Reading a minibinder interface on the arsenical resistance operon repressor

The surface to be covered on the arsenical resistance operon repressor spans parts of several helices, neighbouring strands and the loops around them. It offers a 92-residue minibinder a mixture of charged side chains, nonpolar patches and exposed backbone.

Target sequence: MLKPVQLFKILSDETRLAIIMLLRESGELCVCDICATTSESQPKISRHMAILRGAELVLDRREGKWVYYSLSPHMPAWAAETITTSWQCLREDVRKWLEKSACSSC

Starting binder: GVLVRSSNLYLELIFNRRRRLFFITAYQTDPKPLFYRYRHRLSPSERDLEAVLRRLLAKVREELAAELGGSISREELERLLEEIAERFVAEQ

Backbone model:
């Protein structure tokens, strides 16, 4: 069971927080979008996604050659609410982050 | 995204324009934990986004009414869903 201290430790990382905010804004994103928007390499994003997946905060699905990520429907409601409140604080910045990056393939 | 709230229930619409996806999500911690999610990908023939959204919201209303039982009145649930539709249209 995910506990609050675990969520906050996971989200204290700037890249993992950004990933969660981007997924909250977009519903789902491919790995290419995440890399482009965060300006991080795919190996680094992959390591962050493993952490998020292990905490059951995200799910992946494969469609053709692409991997897509979304927030997990199995996340506890309190965690979803915490993420949403954080997103409300950052929503204009998140929207701008997504506008600046363009991955045409997904 | 459009987020609305009544008491303990959050209701959210996300439209991912690049993926042509609507997500409709409901969250509640009390009195019964609920995490409901409905996903719809637009077909090429679905061009009137408001019309599609209102059809999806009607389906979601019935499913959420079933999930929530009497914990929210039908009138309040309909008000939240209408607010979502109105705010979505205003943002388009």
């Amino acid at each position: 069971m995910l506990k609050p201290v675990q969520l906050f430790k996971i989200l204290s990382d700037e890249t993992r927080l950004a990933i969660i905010m981007l997924l909250r804004e977009s519903g789902e994103l491919c790995v290419c979008d995440i890399c482009a928007t965060t300006s991080e390499s795919q190996p680094k994003i992959s390591r962050h996604m493993a952490i998020l997946r292990g905490a059951e905060l995200v799910l992946d699905r494969r469609e053709g050659k692409w991997v897509y990520y979304s927030l997990s429907p199995h996340m506890p409601a309190w965690a979803a609410e915490t993420i949403t409140t954080s997103w409300q604080c950052l929503r204009e910045d998140v929207r701008k982050w997504l506008e600046k990056s363009a991955c045409s393939s997904c | 995204g459009v987020l609305v709230r009544s008491s303990n229930l959050y209701l959210e619409l996300i439209f991912n324009r690049r993926r042509r996806l609507f997500f409709i999500t409901a969250y509640q911690t009390d009195p019964k934990p609920l995490f409901y999610r409905y996903r719809h990908r637009l077909s090429p023939s679905e061009r009137d986004l408001e019309a599609v959204l209102r059809r999806l919201l009607a389906k979601v209303r019935e499913e959420l009414a079933a999930e929530l039982g009497g914990s929210i009145s039908r009138e309040e649930l309909e008000r939240l869903l209408e607010e979502i539709a109105e705010r979505f249209v205003a943002e388009q």

Every structure and binding outcome here is computed rather than measured. Each variant edits the binder and is judged against the incumbent, the best design so far, from which it is made.

The starting binder has no reliably predicted placement, so the contacts of its loop residue Phe35 are unknown. Does phenylalanine 35 to glycine leave predicted binding intact?

Result: Yes, and it improves it greatly, making this the incumbent. Gly35 forms a backbone-to-backbone hydrogen bond with target Pro73. Removing the side chain may let the two backbones meet.

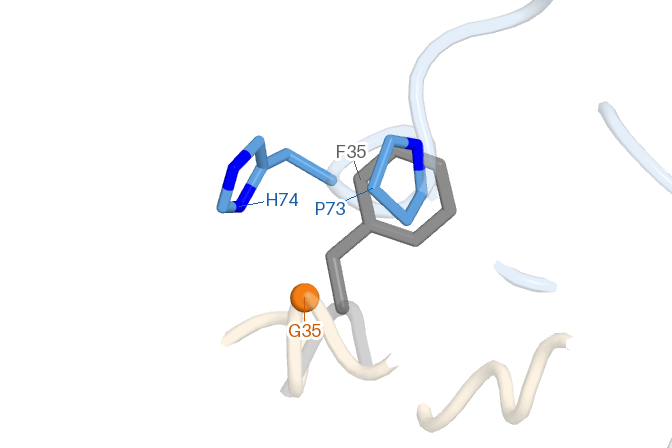
Phenylalanine 35 to glycine near target Pro73 and His74, with the old binder overlaid on the new pose, old residue gray, new orange and target blue. Only one of the repeated predictions is pictured each time, with dashes for its possible hydrogen bonds; some don't hold up in repeat predictions, and the text doesn't count them.

Binder Asn16, on strand two, hydrogen-bonds to the backbone of target Ser26. Binder Arg19, in a loop, pairs with target Glu28 and rests against Tyr68, near Arg61. Would you regret ordering asparagine 16 to glutamate with arginine 19 to leucine?

Result: Probably; predicted binding gets far worse, and the binder can no longer be placed reliably. Lost polar contacts are a plausible cause, but either edit could be responsible.

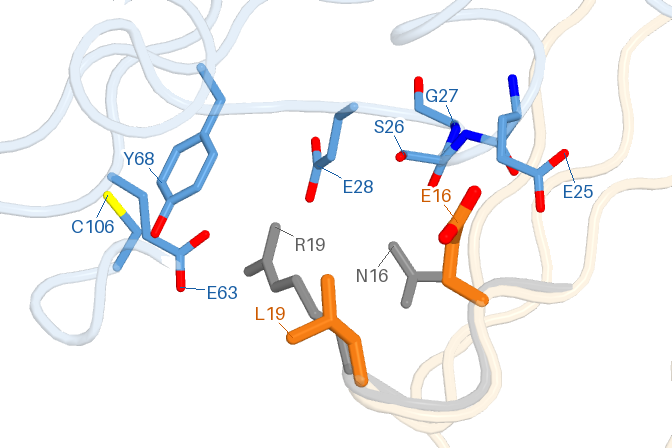
Asparagine 16 to glutamate and arginine 19 to leucine, overlaid on the earlier pose near target Ser26, Glu28 and Tyr68.

Binder Arg5, on strand one, lies against target Glu81 in a salt bridge, while binder Leu21, on strand three, grazes target Glu28. Do arginine 5 to lysine and leucine 21 to isoleucine send predicted binding up, down or flat?

Result: Up, and both edits carry forward. Lys5 keeps the bridge and Ile21 the glancing contact, so the contacts do not explain the gain.

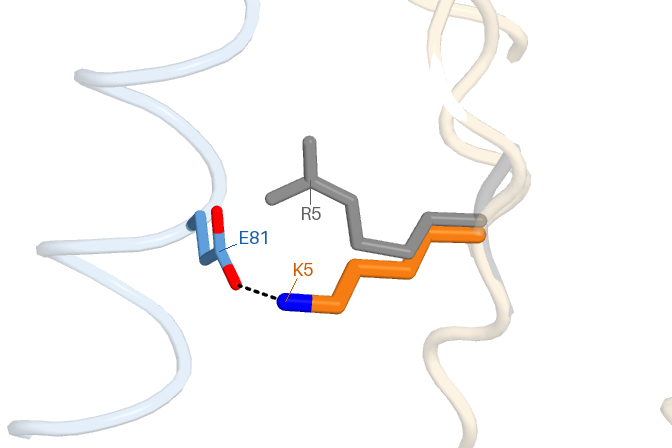
Arginine 5 to lysine beside target Glu81.

In this incumbent, Gly35 only brushes target Pro73 and His74. How does glycine 35 to threonine stack up?

Result: Far behind in predicted binding, although Thr35 presses against both residues and hydrogen-bonds to His74. Since phenylalanine also fares poorly, this loop may need glycine's small size or backbone freedom.

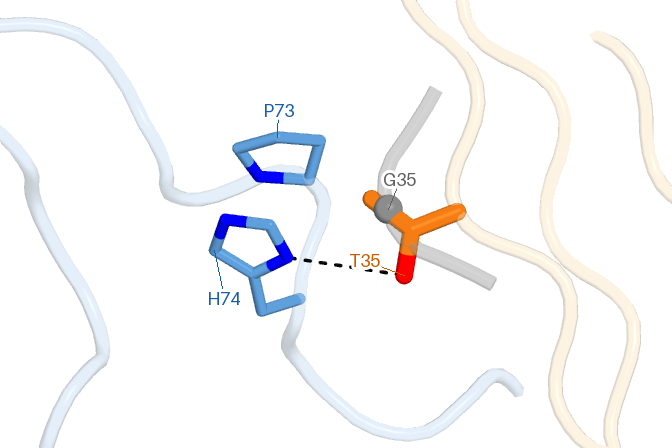
Glycine 35 to threonine beside target Pro73 and His74.

Binder Leu3, on strand one, rests on target Glu81 and Thr84, while the binder's loop residue Pro31 has no lasting contact. What is the effect of leucine 3 to alanine with proline 31 to glycine?

Result: Favourable; predicted binding improves, and both edits join the incumbent. Ala3 grazes target Arg24, and Gly31 still lacks a steady partner. Binder Tyr10 and Glu12 gain hydrogen bonds to target Thr84 as some other contacts lapse, suggesting that the sheet settles differently.

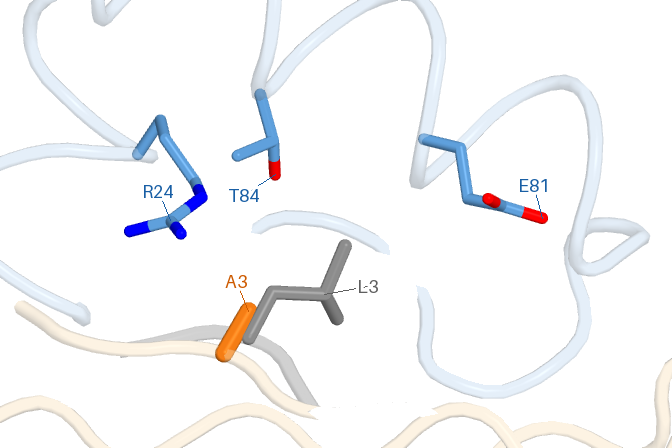
Leucine 3 to alanine near target Arg24, Glu81 and Thr84.

The binder's loop residue Thr29 sits against target Ala77. Does threonine 29 to tryptophan leave binding intact?

Result: Yes, predicted binding is essentially untouched, and the incumbent stays. Trp29 also reaches target Trp78 and Glu81, a reminder that more contact need not mean a better design.

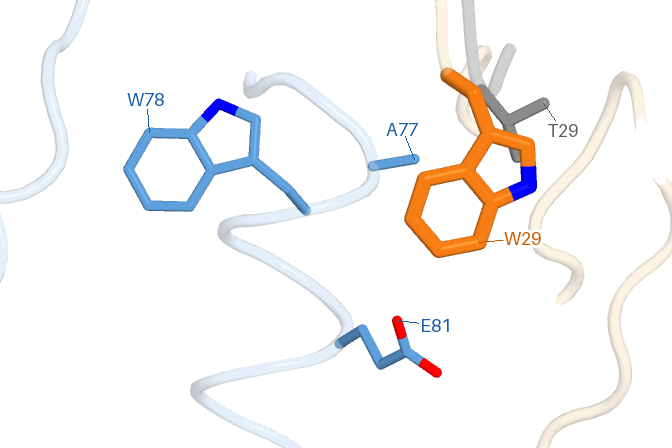
Threonine 29 to tryptophan near target Ala77, Trp78 and Glu81.

Binder Arg37, on strand four, hydrogen-bonds to target Ser70 and the Leu71 backbone, and leans on Pro73. Would you regret ordering arginine 37 to methionine?

Result: Not really; predicted binding is about the same, though the edit is not kept. Met37 retains only the packing on target Pro73, so a long side chain may matter more here than its hydrogen bonds.

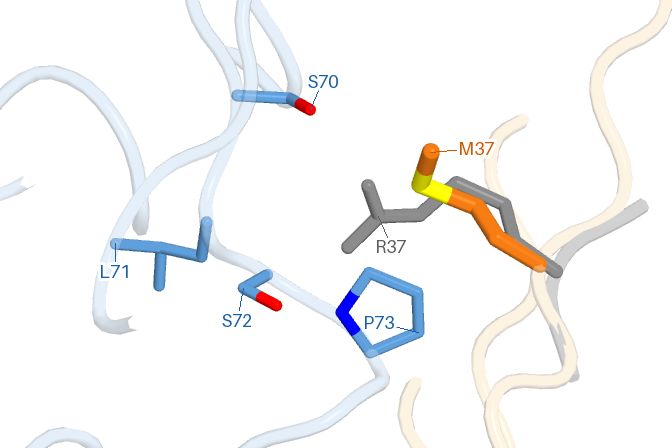
Arginine 37 to methionine near target Ser70, Leu71 and Pro73.

Binder Tyr10, on strand two, covers target Ala80 and Glu81 and hydrogen-bonds to Thr84. The binder's loop residue Leu34 skims target Pro73. Which way do tyrosine 10 to leucine and leucine 34 to isoleucine move binding?

Result: Down, in the prediction. Leu10 touches only target Glu81, Ile34 loses contact, and binder Gly35 and Arg37 lose their earlier hydrogen bonds. Either edit may have shifted the fit.

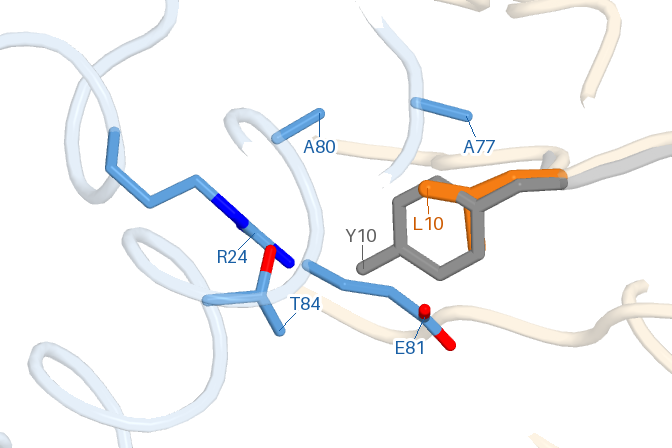
Tyrosine 10 to leucine near target Ala80, Glu81 and Thr84.

Binder Lys5 pairs with target Glu81. Binder Glu12, on strand two, pairs with target Arg24 and hydrogen-bonds to Thr84. How does lysine 5 to histidine with glutamate 12 to lysine compare with the incumbent?

Result: Far behind it in modelled binding. Both salt bridges vanish, as does the backbone bond of binder Gly35. Lys12 also puts a positive charge beside target Arg24, probably adding repulsion.

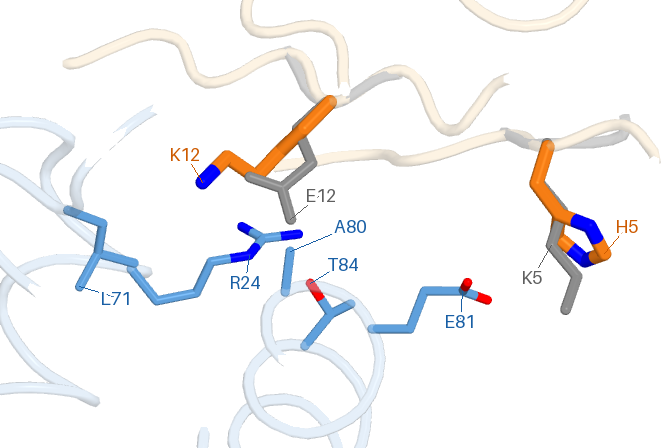
Lysine 5 to histidine and glutamate 12 to lysine near target Arg24, Glu81 and Thr84.

The binder's loop residue Arg18 bridges to target Asp33, and binder Phe23, on strand three, lies over target Gly27 and Glu28. What follows from arginine 18 to lysine with phenylalanine 23 to aspartate?

Result: Predicted binding suffers. Lys18 keeps the bridge and bonds to the backbone of target Cys103, while Asp23 scarcely reaches target Gly27. Lost aromatic packing is the likelier cause, though it is not tested alone.

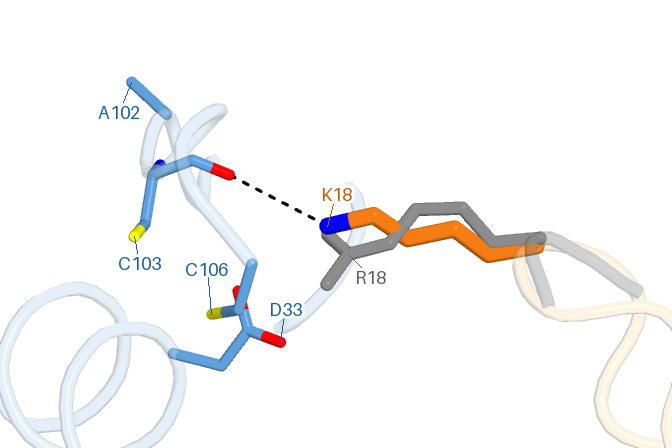
Arginine 18 to lysine near target Asp33 and Cys103.

Binder Ala3 grazes target Arg24, while binder Arg19 now bridges to target Glu28 and Glu63 and rests on Tyr68. Do alanine 3 to isoleucine and arginine 19 to lysine leave binding intact?

Result: No, they impair predicted binding. Ile3 meets target Thr84, but Lys19 trades arginine's contacts for a hydrogen bond to the backbone of target Cys106. Charge alone may not replace arginine's broad, flat end group.

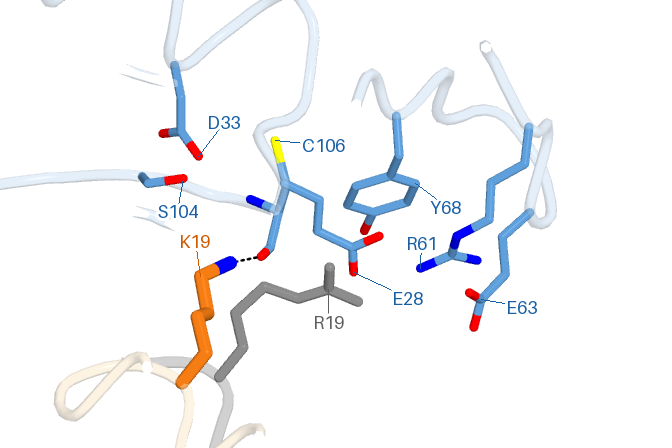
Arginine 19 to lysine near target Glu28, Glu63, Tyr68 and Cys106.

Binder Tyr10 and Glu12 share target Thr84, with the first covering Ala80 and Glu81 and the second pairing with Arg24. Would you regret ordering tyrosine 10 to glutamate with glutamate 12 to leucine?

Result: Probably; computed binding gets far worse. Glu10 faces the like charge of target Glu81, and Leu12 merely touches target Arg24. Repulsion likely compounds the lost polar bonds.

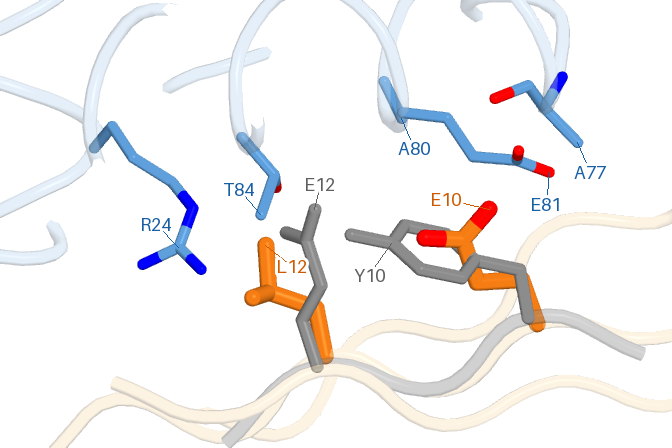
Tyrosine 10 to glutamate and glutamate 12 to leucine near target Arg24, Glu81 and Thr84.

On strand four, binder Arg37 engages target Ser70, Leu71 and Pro73, while binder Arg39 lies against target Arg61. Is binding up, down or flat after arginine 37 to proline and arginine 39 to glutamate?

Result: Sharply down, as modelled. Pro37 keeps only target Pro73, and Glu39 nears the negative target Glu28. Methionine at 37 loses the same hydrogen bonds harmlessly, so strand distortion or repulsion seems more likely.

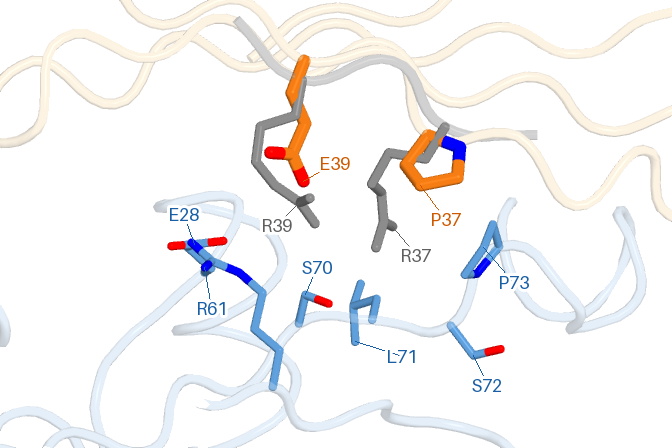
Arginine 37 to proline and arginine 39 to glutamate near target Glu28, Arg61, Ser70 and Pro73.

The binder's loop residue Pro33 rests against target His74. How does proline 33 to tyrosine measure up?

Result: Roughly level in predicted binding, so the incumbent stays. Tyr33 adds a hydrogen bond to target His74 while binder Gly35 loses its own to target Pro73, perhaps an even trade.

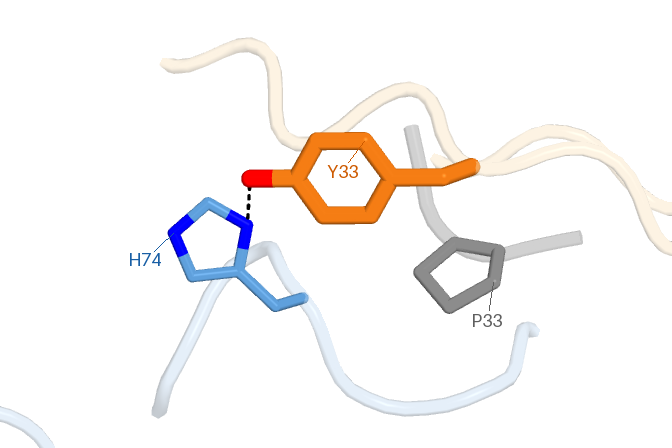
Proline 33 to tyrosine beside target His74.

Binder Lys5 and Glu12 form salt bridges with target Glu81 and Arg24, respectively. How would you characterise lysine 5 to arginine with glutamate 12 to glycine?

Result: Unfavourable; predicted binding suffers. Arg5 preserves its bridge, whereas Gly12 makes no lasting contact, which points towards position 12.

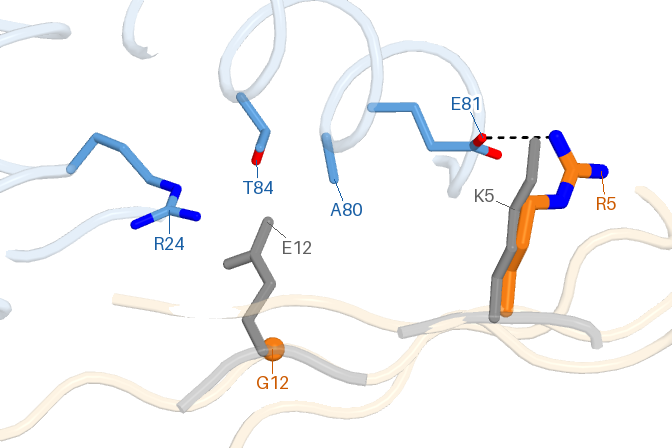
Lysine 5 to arginine and glutamate 12 to glycine near target Arg24, Glu81 and Thr84.

Binder Glu12 links target Arg24 and Thr84. Does glutamate 12 to leucine, on its own, leave binding intact?

Result: No, it impairs predicted binding. Leu12 touches target Arg24, but packing apparently cannot replace a salt bridge and a hydrogen bond. The steeper fall when it accompanies binder Glu10 suggests that edit does harm too.

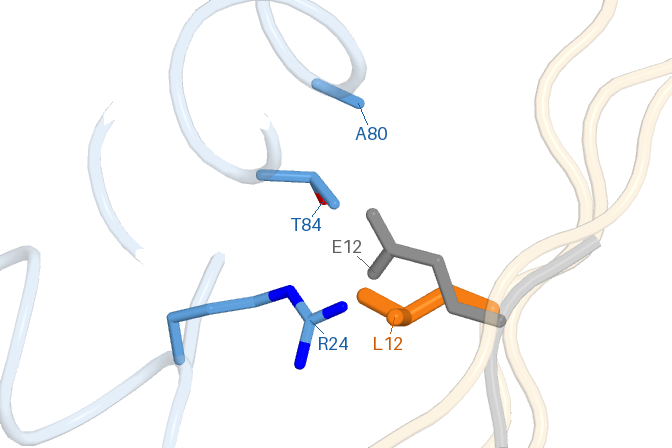
Glutamate 12 to leucine near target Arg24, Ala80 and Thr84.

Binder Lys5 pairs with target Glu81. Does lysine 5 to arginine alone move binding up, down or neither?

Result: Predicted binding is flat, and lysine stays. Either side chain makes the bridge. This hints that the earlier paired gain owes more to binder Ile21, although the surrounding design has since changed.

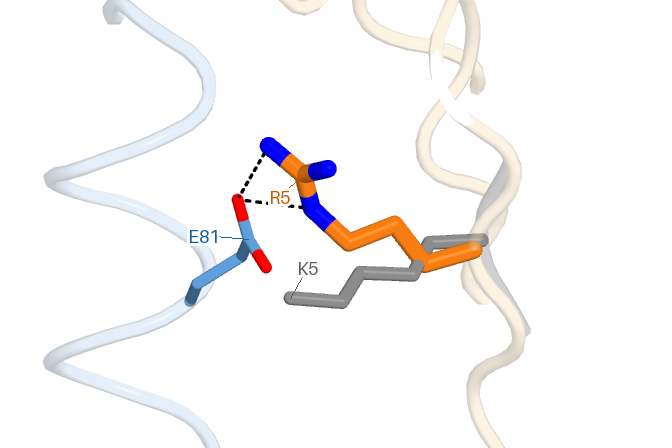
Lysine 5 to arginine beside target Glu81.

On strand four, binder Tyr36 brushes target Pro73, and binder Arg39 adjoins target Arg61. Where does tyrosine 36 to serine with arginine 39 to lysine stand against the incumbent?

Result: Behind it in predicted binding. Ser36 still brushes target Pro73, and Lys39 gains a bridge to target Glu28. However, binder Arg19 loses target Glu63 and binder Arg37 changes hydrogen-bond partners, which may outweigh that gain.

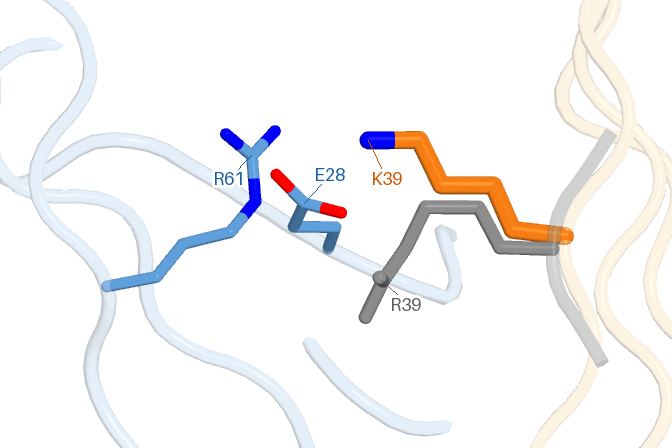
Arginine 39 to lysine near target Glu28 and Arg61.

The best design overall carries leucine 3 to alanine, arginine 5 to lysine, leucine 21 to isoleucine, proline 31 to glycine and phenylalanine 35 to glycine. It has a confidently modelled interface and far better predicted binding than the start.

Final binder: GVAVKSSNLYLELIFNRRRRIFFITAYQTDGKPLGYRYRHRLSPSERDLEAVLRRLLAKVREELAAELGGSISREELERLLEEIAERFVAEQ

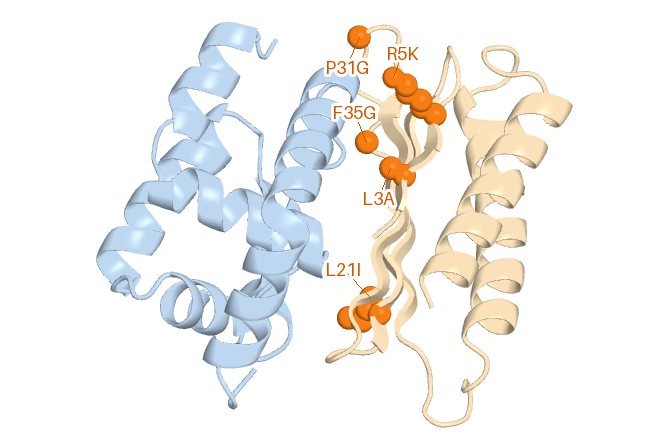
The final complex, with the target pale blue, the binder pale orange and side chains that differ from the start as orange spheres.

Against this target, the predictions favour glycine at binder position 35, beside target Pro73, and a long side chain such as arginine or methionine at binder position 37. Facing the target's helices, they favour lysine or arginine at 5 for target Glu81, tyrosine at 10 for target Ala80 and Thr84, and glutamate at 12 for target Arg24 and Thr84.

Paired edits also support, less directly, keeping binder Asn16 against target Ser26, binder Arg19 between target Glu28 and Glu63, and binder Phe23 over target Gly27. The predictions disfavour added bulk at 35 and variants that put an acid at 10, remove the acid at 12, or bring proline and glutamate into strand four. Larger aromatic side chains at 29 or 33 add contacts without a predicted benefit.